The binder covered a surface of an AMP-binding protein from an unclassified Bradyrhizobium, formed by a helix bearing arginines and aromatic residues, a neighbouring strand and an acidic loop. The binder was a nanobody, numbered here sequentially along its chain. All structures and outcomes came from computational prediction, and none was confirmed by experiment.

Target sequence: MSEKHNPYDVGLDKCPANFLPLTPLSFLSRTAAVYPDLTSTIYGDRSFTWAQVHERCKRFASYLRWHGVGAGDTVAAMLPNVPAMNELHFSVPMVGAALNALNVRLDPPSIAFQLDHGGAKIILVDPEFAGVITDALAQMTGPKPFVIDVDDAAFKGGKRIGEI

Starting nanobody: QVQLVESGGGLVQAGGSLRLSCAASGRTEDILWMGWFRQAPGKERESVAAIIPEGFFKHYADSVKGRFTISRDNSKNTVYLQMNSLKPEDTAVYYCAAFLDDDDDDGEPYDYWGQGTQVTVSS

Predicted structure:
């Protein structure tokens, strides 16, 4: 029986498993269990172990779940290469949603199109991009995502969208 | 296992400001995220603002964006809500809430709520 002896196809058949919130065994969860104290992320003079990254990802995933984010939903992000951007690649799949990591060079009409077309429920914004995202949100025709500010200590002097 | 104490509510004229505080005690290390919620008479409780510890992620309800600011002082486990440009429709009981990881739950609640603080905005 090739189906019973092909583990790579078990979860890929058109069965309920493709639509279950079976978070695929997360690379992060296994790595944090096996190597909890190894350094995972270095950003400037900050470092995080795999256990710390896993915990940070679980915290944000809990918040996403509380907002009802799950399978079929999209979370957008316009962030520079900061720890939060990397961590979204784990947090968003933890709840079964898809991440749309927006190209940081996009202009407001292009961002508005992607947010409308992709149906983003949430967008994470670094203060560096607050202006372009504000303009993009004003150009959207569909339901606007709610905005989550990423308060990166490296950014100073800008306005966060939640404060506008 | 978590206690939340709100303060800072009161009566204020429209256009005024108030700052709410929420001090958390007990098992505060287990808190995943915190938020402010409000309930006006005859309405359902609604989210106002949320913050994940370390302050990297914040969210605001559309009705308060640009007027309210959530912040946290991790050394005191205190969350603040700065409310500016207050409107009569902001009148409500404001609640602080903390949400914990339920993976190690031994029958305890995963969400804890304060008793609330009244905010009244007069026209």
């Amino acid at each position: 029986m090739s189906e019973k002896h092909n583990p790579y196809d078990v979860g890929l058949d058109k069965c309920p498993a493709n639509f279950l919130p079976l978070t695929p065994l997360s690379f992060l969860s296994r790595t944090a269990a096996v190597y909890p104290d190894l350094t995972s992320t270095i950003y400037g003079d900050r470092s995080f172990t795999w256990a710390q990254v896993h915990e940070r990802c679980k915290r944000f995933a809990s918040y996403l779940r509380w907002h009802g984010v799950g399978a079929g939903d999209t979370v957008a992000a316009m962030l520079p290469n900061v720890p939060a951007m990397n961590e979204l690649h784990f947090s968003v799949p933890m709840v079964g949603a898809a991440l749309n990591a927006l190209n940081v060079r996009l202009d407001p009409p292009s961002i508005a199109f992607q947010l409308d077309h992709g149906g983003a429920k949430i967008i994470l914004v670094d203060p560096e991009f607050a202006g372009v995202i504000t303009d993009a949100l004003a150009q959207m025709t569909g339901p606007k995502p709610f905005v989550i500010d990423v308060d990166d200590a490296a950014f100073k002097g800008g306005k966060r969208i939640g404060e506008i | 296992q978590v206690q939340l104490v709100e303060s800072g509510g009161g009566l204020v004229q429209a256009g005024g400001s108030l700052r709410l505080s929420c001090a958390a005690s007990g098992r505060t290390e287990d808190i995943l995220w915190m938020g402010w919620f409000r309930q006006a008479p005859g309405k359902e409780r609604e989210s106002v603002a949320a913050i994940i510890p370390e302050g990297f992620f914040k969210h605001y309800a559309d009705s308060v964006k640009g007027r309210f600011t959530i912040s946290r002082d991790n050394s005191k486990n205190t969350v603040y809500l700065q409310m500016n440009s207050l409107k009569p429709e902001d009148t409500a009981v404001y609640y602080c809430a903390a949400f914990l990881d339920d993976d190690d739950d031994d029958g305890e609640p995963y969400d804890y709520w304060g008793q609330g603080t009244q905010v009244t905005v007069s026209s």

Initially, the binder's CDR1 lay against the target's helix around Arg59 to Trp66, while CDR2 reached from that helix to the target's Asp149 and Asp151. Each mutant was compared with its parent, the best design up to that point.

## Mutant 1: A50Y+K58R

All told, the A50Y+K58R variant was predicted to bind more weakly. In CDR2, Tyr50 kept alanine's contact with the target's Tyr63 and also reached Trp66. Arg58, however, lost lysine's backbone hydrogen bond to the target's Asp149 and salt bridge to Asp151. These losses may have outweighed the added packing, although the mutations were not tested separately.

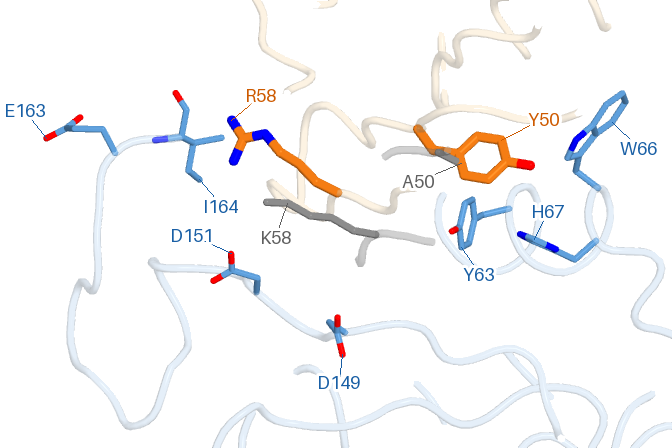
A50Y+K58R near the target's Tyr63, Trp66, Asp149 and Asp151, with old side chains gray, new ones orange and target residues blue. Only one of the repeated predictions is pictured each time, with dashes for its possible hydrogen bonds; the discussion ignores those that don't recur across predictions.

## Mutant 2: L32V

The L32V variant was computed to associate more readily than its parent. In CDR1, leucine had touched the target's Arg59 and Ser62, whereas valine touched only Arg59. New hydrogen bonds joined the binder's Glu29 to the target's Arg59, and the binder's His59 to the backbone of the target's Val147. The shorter side chain perhaps let the loop settle better. This mutant became the parent.

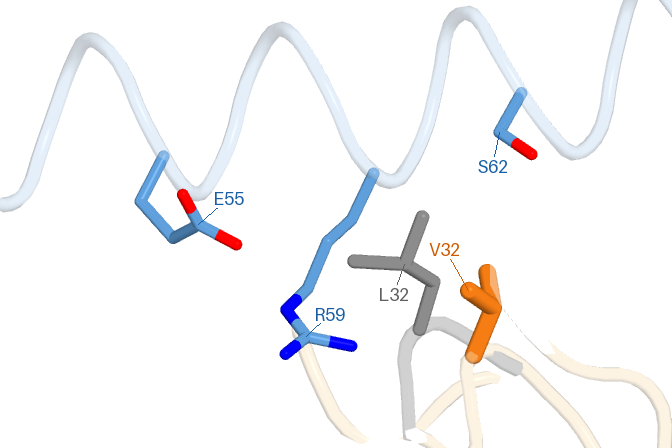
L32V beside the target's Glu55, Arg59 and Ser62.

## Mutant 3: E29D+W33F

The E29D+W33F substitutions were about neutral for predicted affinity, and the parent was retained. Both CDR1 positions kept their roles: Asp29 made the same backbone hydrogen bond to the target's Arg59, and Phe33, like tryptophan, rested against the target's Tyr63 and Trp66. A smaller aromatic ring apparently sufficed.

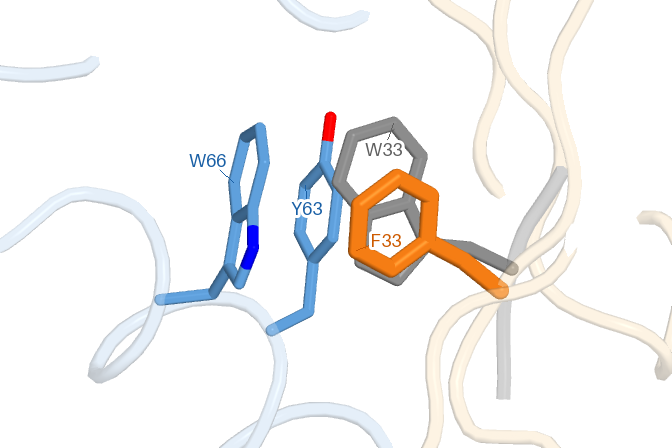
W33F beside the target's Tyr63 and Trp66.

## Mutant 4: F56N

Following F56N, the complex showed impaired predicted binding. Asparagine preserved this CDR2 position's backbone hydrogen bond with the target's Asp151 and added another bond to that residue, but lost phenylalanine's packing against Asp152. The extra polar contact seemingly did not compensate for the ring.

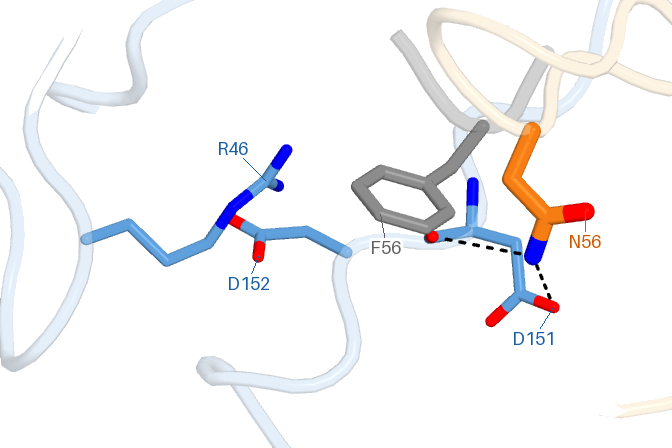
F56N near the target's Arg46, Asp151 and Asp152.

## Mutant 5: F56Y+Y110V

Under F56Y+Y110V, modelled binding was worse. Tyr56 kept the backbone bond with the target's Asp151, but packed against Arg56 and Asp152 instead of Asp151 and Asp152. The binder's position 110, in CDR3, made no stable contact before or after. Neither mutation could be singled out as the cause.

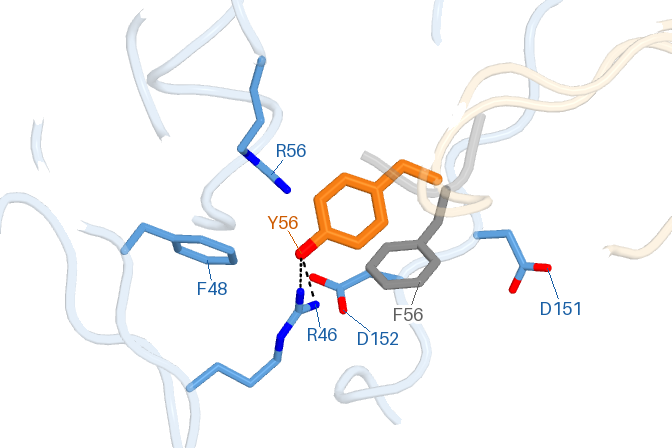
F56Y near the target's Arg56, Asp151 and Asp152.

## Mutant 6: D101H

Overall, the D101H variant was predicted to bind about as well as the parent, which was kept. In CDR3, Asp101 had lain near the like charge of the target's Glu55, whereas histidine only grazed the target's Ser62. Removing that possible repulsion brought no evident benefit.

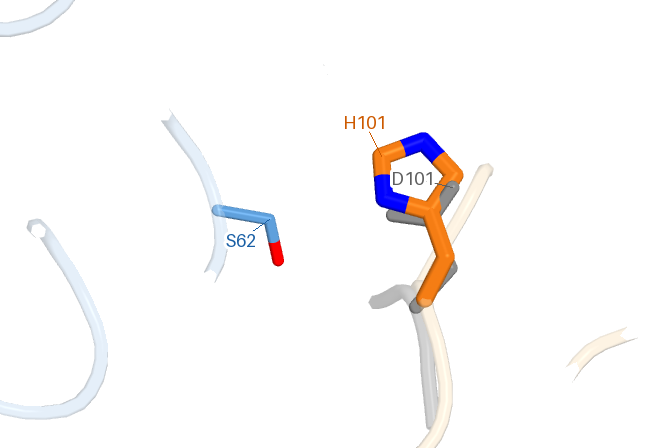
D101H beside the target's Ser62.

## Mutant 7: W33L

The W33L variant was computed to associate far less readily than the parent. Leucine still touched the target's Tyr63 and Trp66, although the binder's Glu54 lost its salt bridge to the target's Arg56. Given the earlier tolerance of phenylalanine, these target rings probably needed a flat aromatic partner, which a branched aliphatic group could not provide.

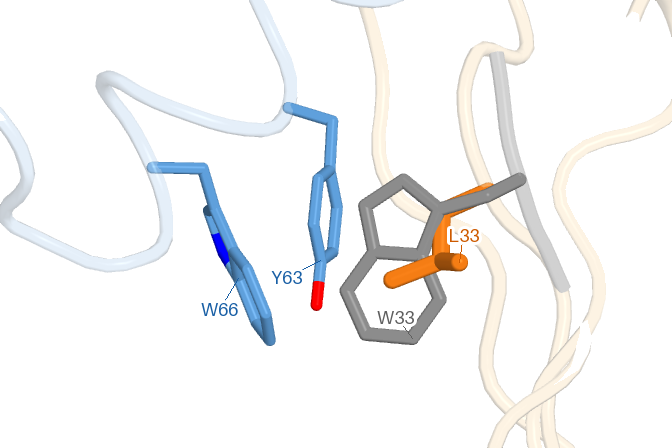
W33L beside the target's Tyr63 and Trp66.

## Mutant 8: F57W+F99L

The F57W+F99L substitutions greatly reduced predicted affinity. In CDR2, Trp57 occupied the same hydrophobic pocket as phenylalanine, lined by the target's Phe60, Ala84, Leu124, Ile148 and Val150. In CDR3, Leu99 kept the contact with the target's Trp66 and added Ser62. The contacts did not explain so large a decline; an oversized ring at 57 or a missing one at 99 could have been responsible.

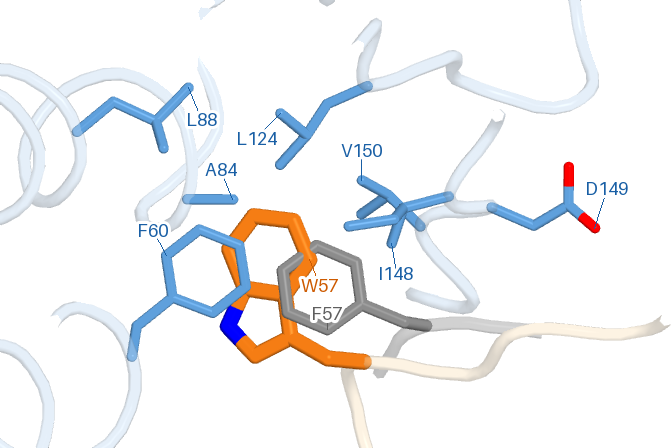
F57W among the target's Phe60, Ala84, Leu124, Ile148 and Val150.

## Mutant 9: F57Y+P109L

Following F57Y+P109L, the complex showed improved predicted binding. Tyr57 retained all of phenylalanine's pocket contacts. In CDR3, Pro109 had made no lasting contact, but leucine packed against the target's Ser62 and Trp66. Added hydrophobic cover on the helix was a plausible cause, although tyrosine's share could not be separated. Both mutations were carried forward.

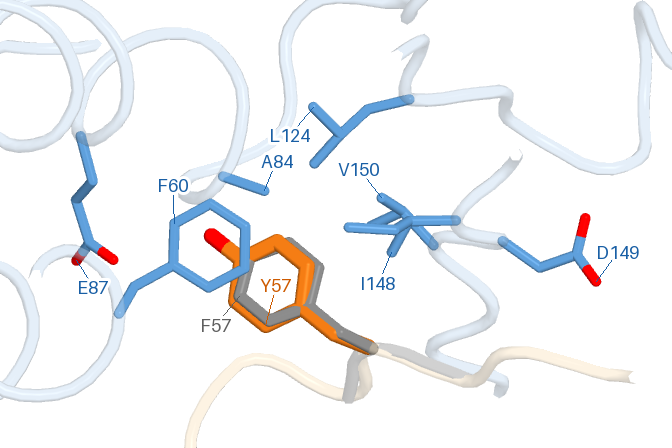
F57Y among the target's Phe60, Ala84, Glu87, Leu124, Ile148 and Val150.

## Mutant 10: Y57T+G107N

Under Y57T+G107N, modelled binding was far worse. Of the target's pocket residues, the small, polar Thr57 reached only Ile148. In CDR3, Gly107 had brushed the target's Ser62 and Arg65, and asparagine brushed only Arg65. The largely vacated pocket seemed the likelier cause, though Asn107 may have contributed.

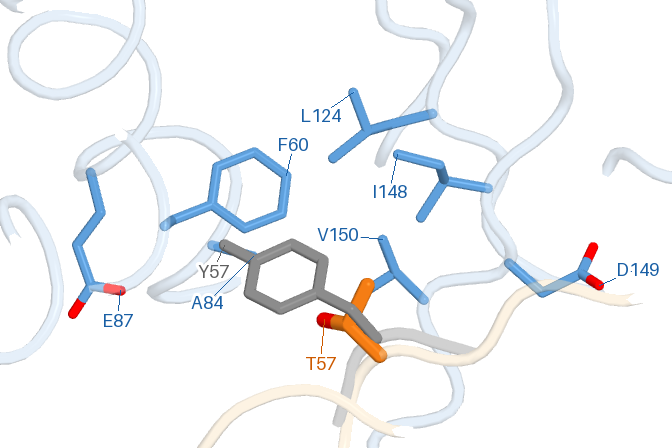
Y57T near the target's Phe60, Ala84, Leu124, Ile148 and Val150.

## Mutant 11: Y57G

On balance, the Y57G variant was predicted to bind more weakly. Glycine left the pocket empty and only skimmed the target's Asp149, Val150 and Asp151. The binder's Phe56 lost its backbone bond with Asp151, while the binder's Pro53 gained packing against the target's Arg59, Phe60 and Tyr63. This rearrangement of CDR2 may have partly cushioned the loss of the ring.

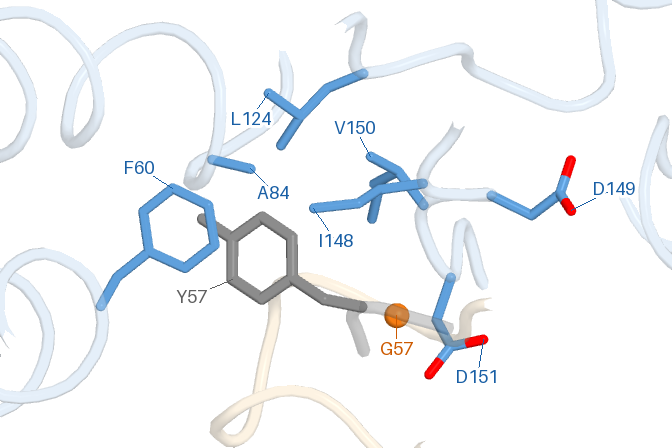
Y57G near the target's Phe60, Ile148, Asp149, Val150 and Asp151.

## Mutant 12: G55L

The G55L variant was computed to associate more readily than its parent. In CDR2, glycine had scarcely reached the target's Arg56 and Val150, whereas leucine packed against Arg56 and Phe60, probably covering exposed nonpolar surface beside the pocket. The binder's Val32 and Ile52 also gained helix contacts, although its Phe99 left the target's Trp66. This mutant became the parent.

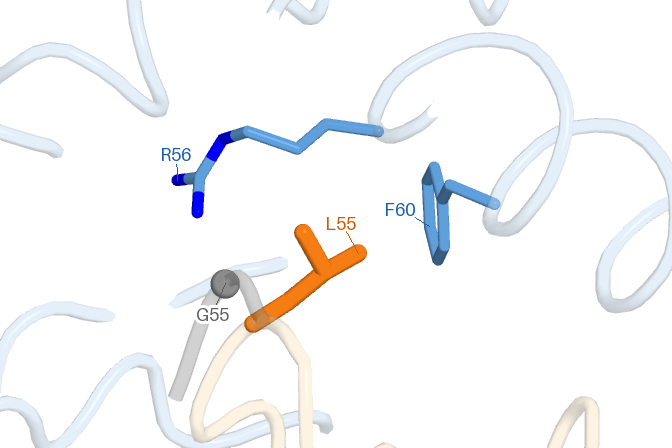
G55L beside the target's Arg56 and Phe60.

## Mutant 13: E29Y+I31Q

The E29Y+I31Q substitutions sharply reduced predicted affinity. Both original CDR1 residues had made backbone hydrogen bonds to the target's Arg59. Gln31 kept its bond, but Tyr29 hardly touched the arginine. Since aspartate had been tolerated at 29, an acidic residue may have helped hold the loop near this positive charge, although an effect of Gln31 could not be excluded.

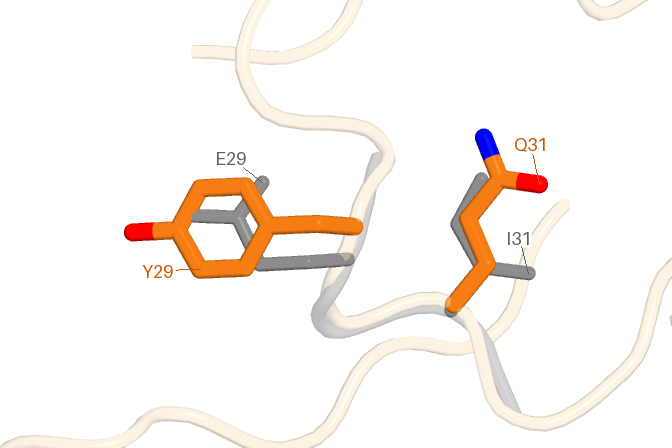
E29Y+I31Q, with no target residue close enough to be drawn.

## Mutant 14: Y57L

Following Y57L, the complex showed severely impaired predicted binding. Leucine kept tyrosine's contacts with the target's Phe60, Leu124, Ile148 and Val150, but no longer reached Ala84, and the binder's Val32 and Ile52 lost helix contacts. The pocket appeared to need a ring's shape and reach. Side-chain size alone did not explain the result, since glycine had been less damaging in the previous parent.

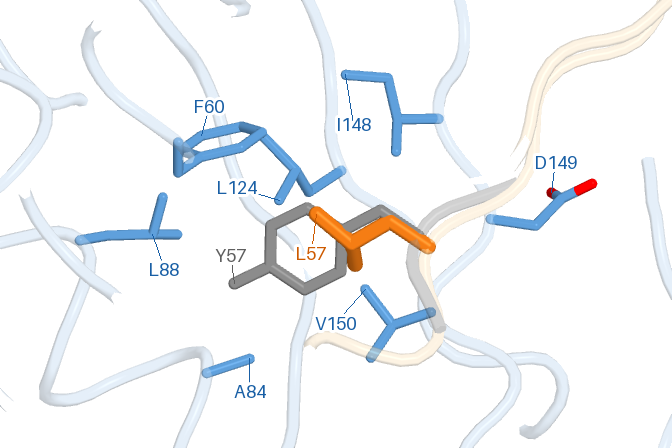
Y57L among the target's Phe60, Ala84, Leu124, Ile148 and Val150.

## Mutant 15: E54R+K58Y

Under E54R+K58Y, modelled binding was worse. In CDR2, Arg54 kept glutamate's backbone hydrogen bond to the target's Arg56 but brought a positive charge close to the target's Arg59. Tyr58 kept the backbone bond with the target's Asp149 and the packing on Asp151, but gave up lysine's salt bridge. Either change in charge could have accounted for the decline.

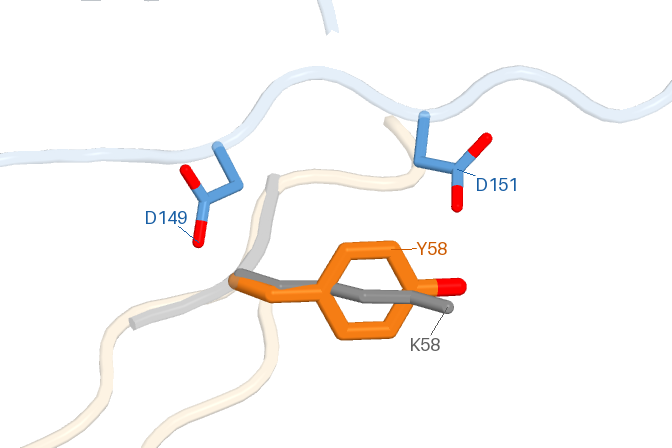
K58Y beside the target's Asp149 and Asp151.

## What the target favored

The best design was mutant 12, which carried L32V+G55L+F57Y+P109L. It had a confidently modelled interface and was predicted to bind far better than the starting nanobody.

Final sequence: QVQLVESGGGLVQAGGSLRLSCAASGRTEDIVWMGWFRQAPGKERESVAAIIPELFYKHYADSVKGRFTISRDNSKNTVYLQMNSLKPEDTAVYYCAAFLDDDDDDGELYDYWGQGTQVTVSS

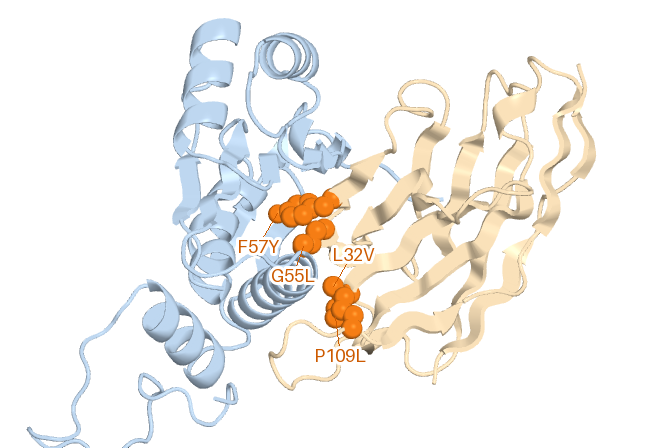
The final complex, with the target pale blue, the binder pale orange and side chains differing from the start shown as orange spheres.

The predictions favored an interface centred on CDR2. Binder position 57 was best served by tyrosine or phenylalanine in the target's hydrophobic pocket, with leucine at 55 covering the adjacent Arg56 and Phe60. Phenylalanine at 56 and lysine at 58 suited the target's strand and acidic loop, where both made backbone hydrogen bonds and the lysine paired with Asp151.

Along the target's helix, the predictions favored a compact valine at binder position 32 and an aromatic ring at 33, against Tyr63 and Trp66. Less certainly, because they were changed only in pairs, they favored leucine at 109 against Trp66 and acidic residues at 29 and 54 near the target's arginines.

They argued against leucine at binder position 33, small or aliphatic residues at 57 and asparagine at 56. Tryptophan at 57, tyrosine at 29, arginine at 54 and replacements for Lys58 also warranted caution, although each appeared only within a double mutant predicted to bind more weakly.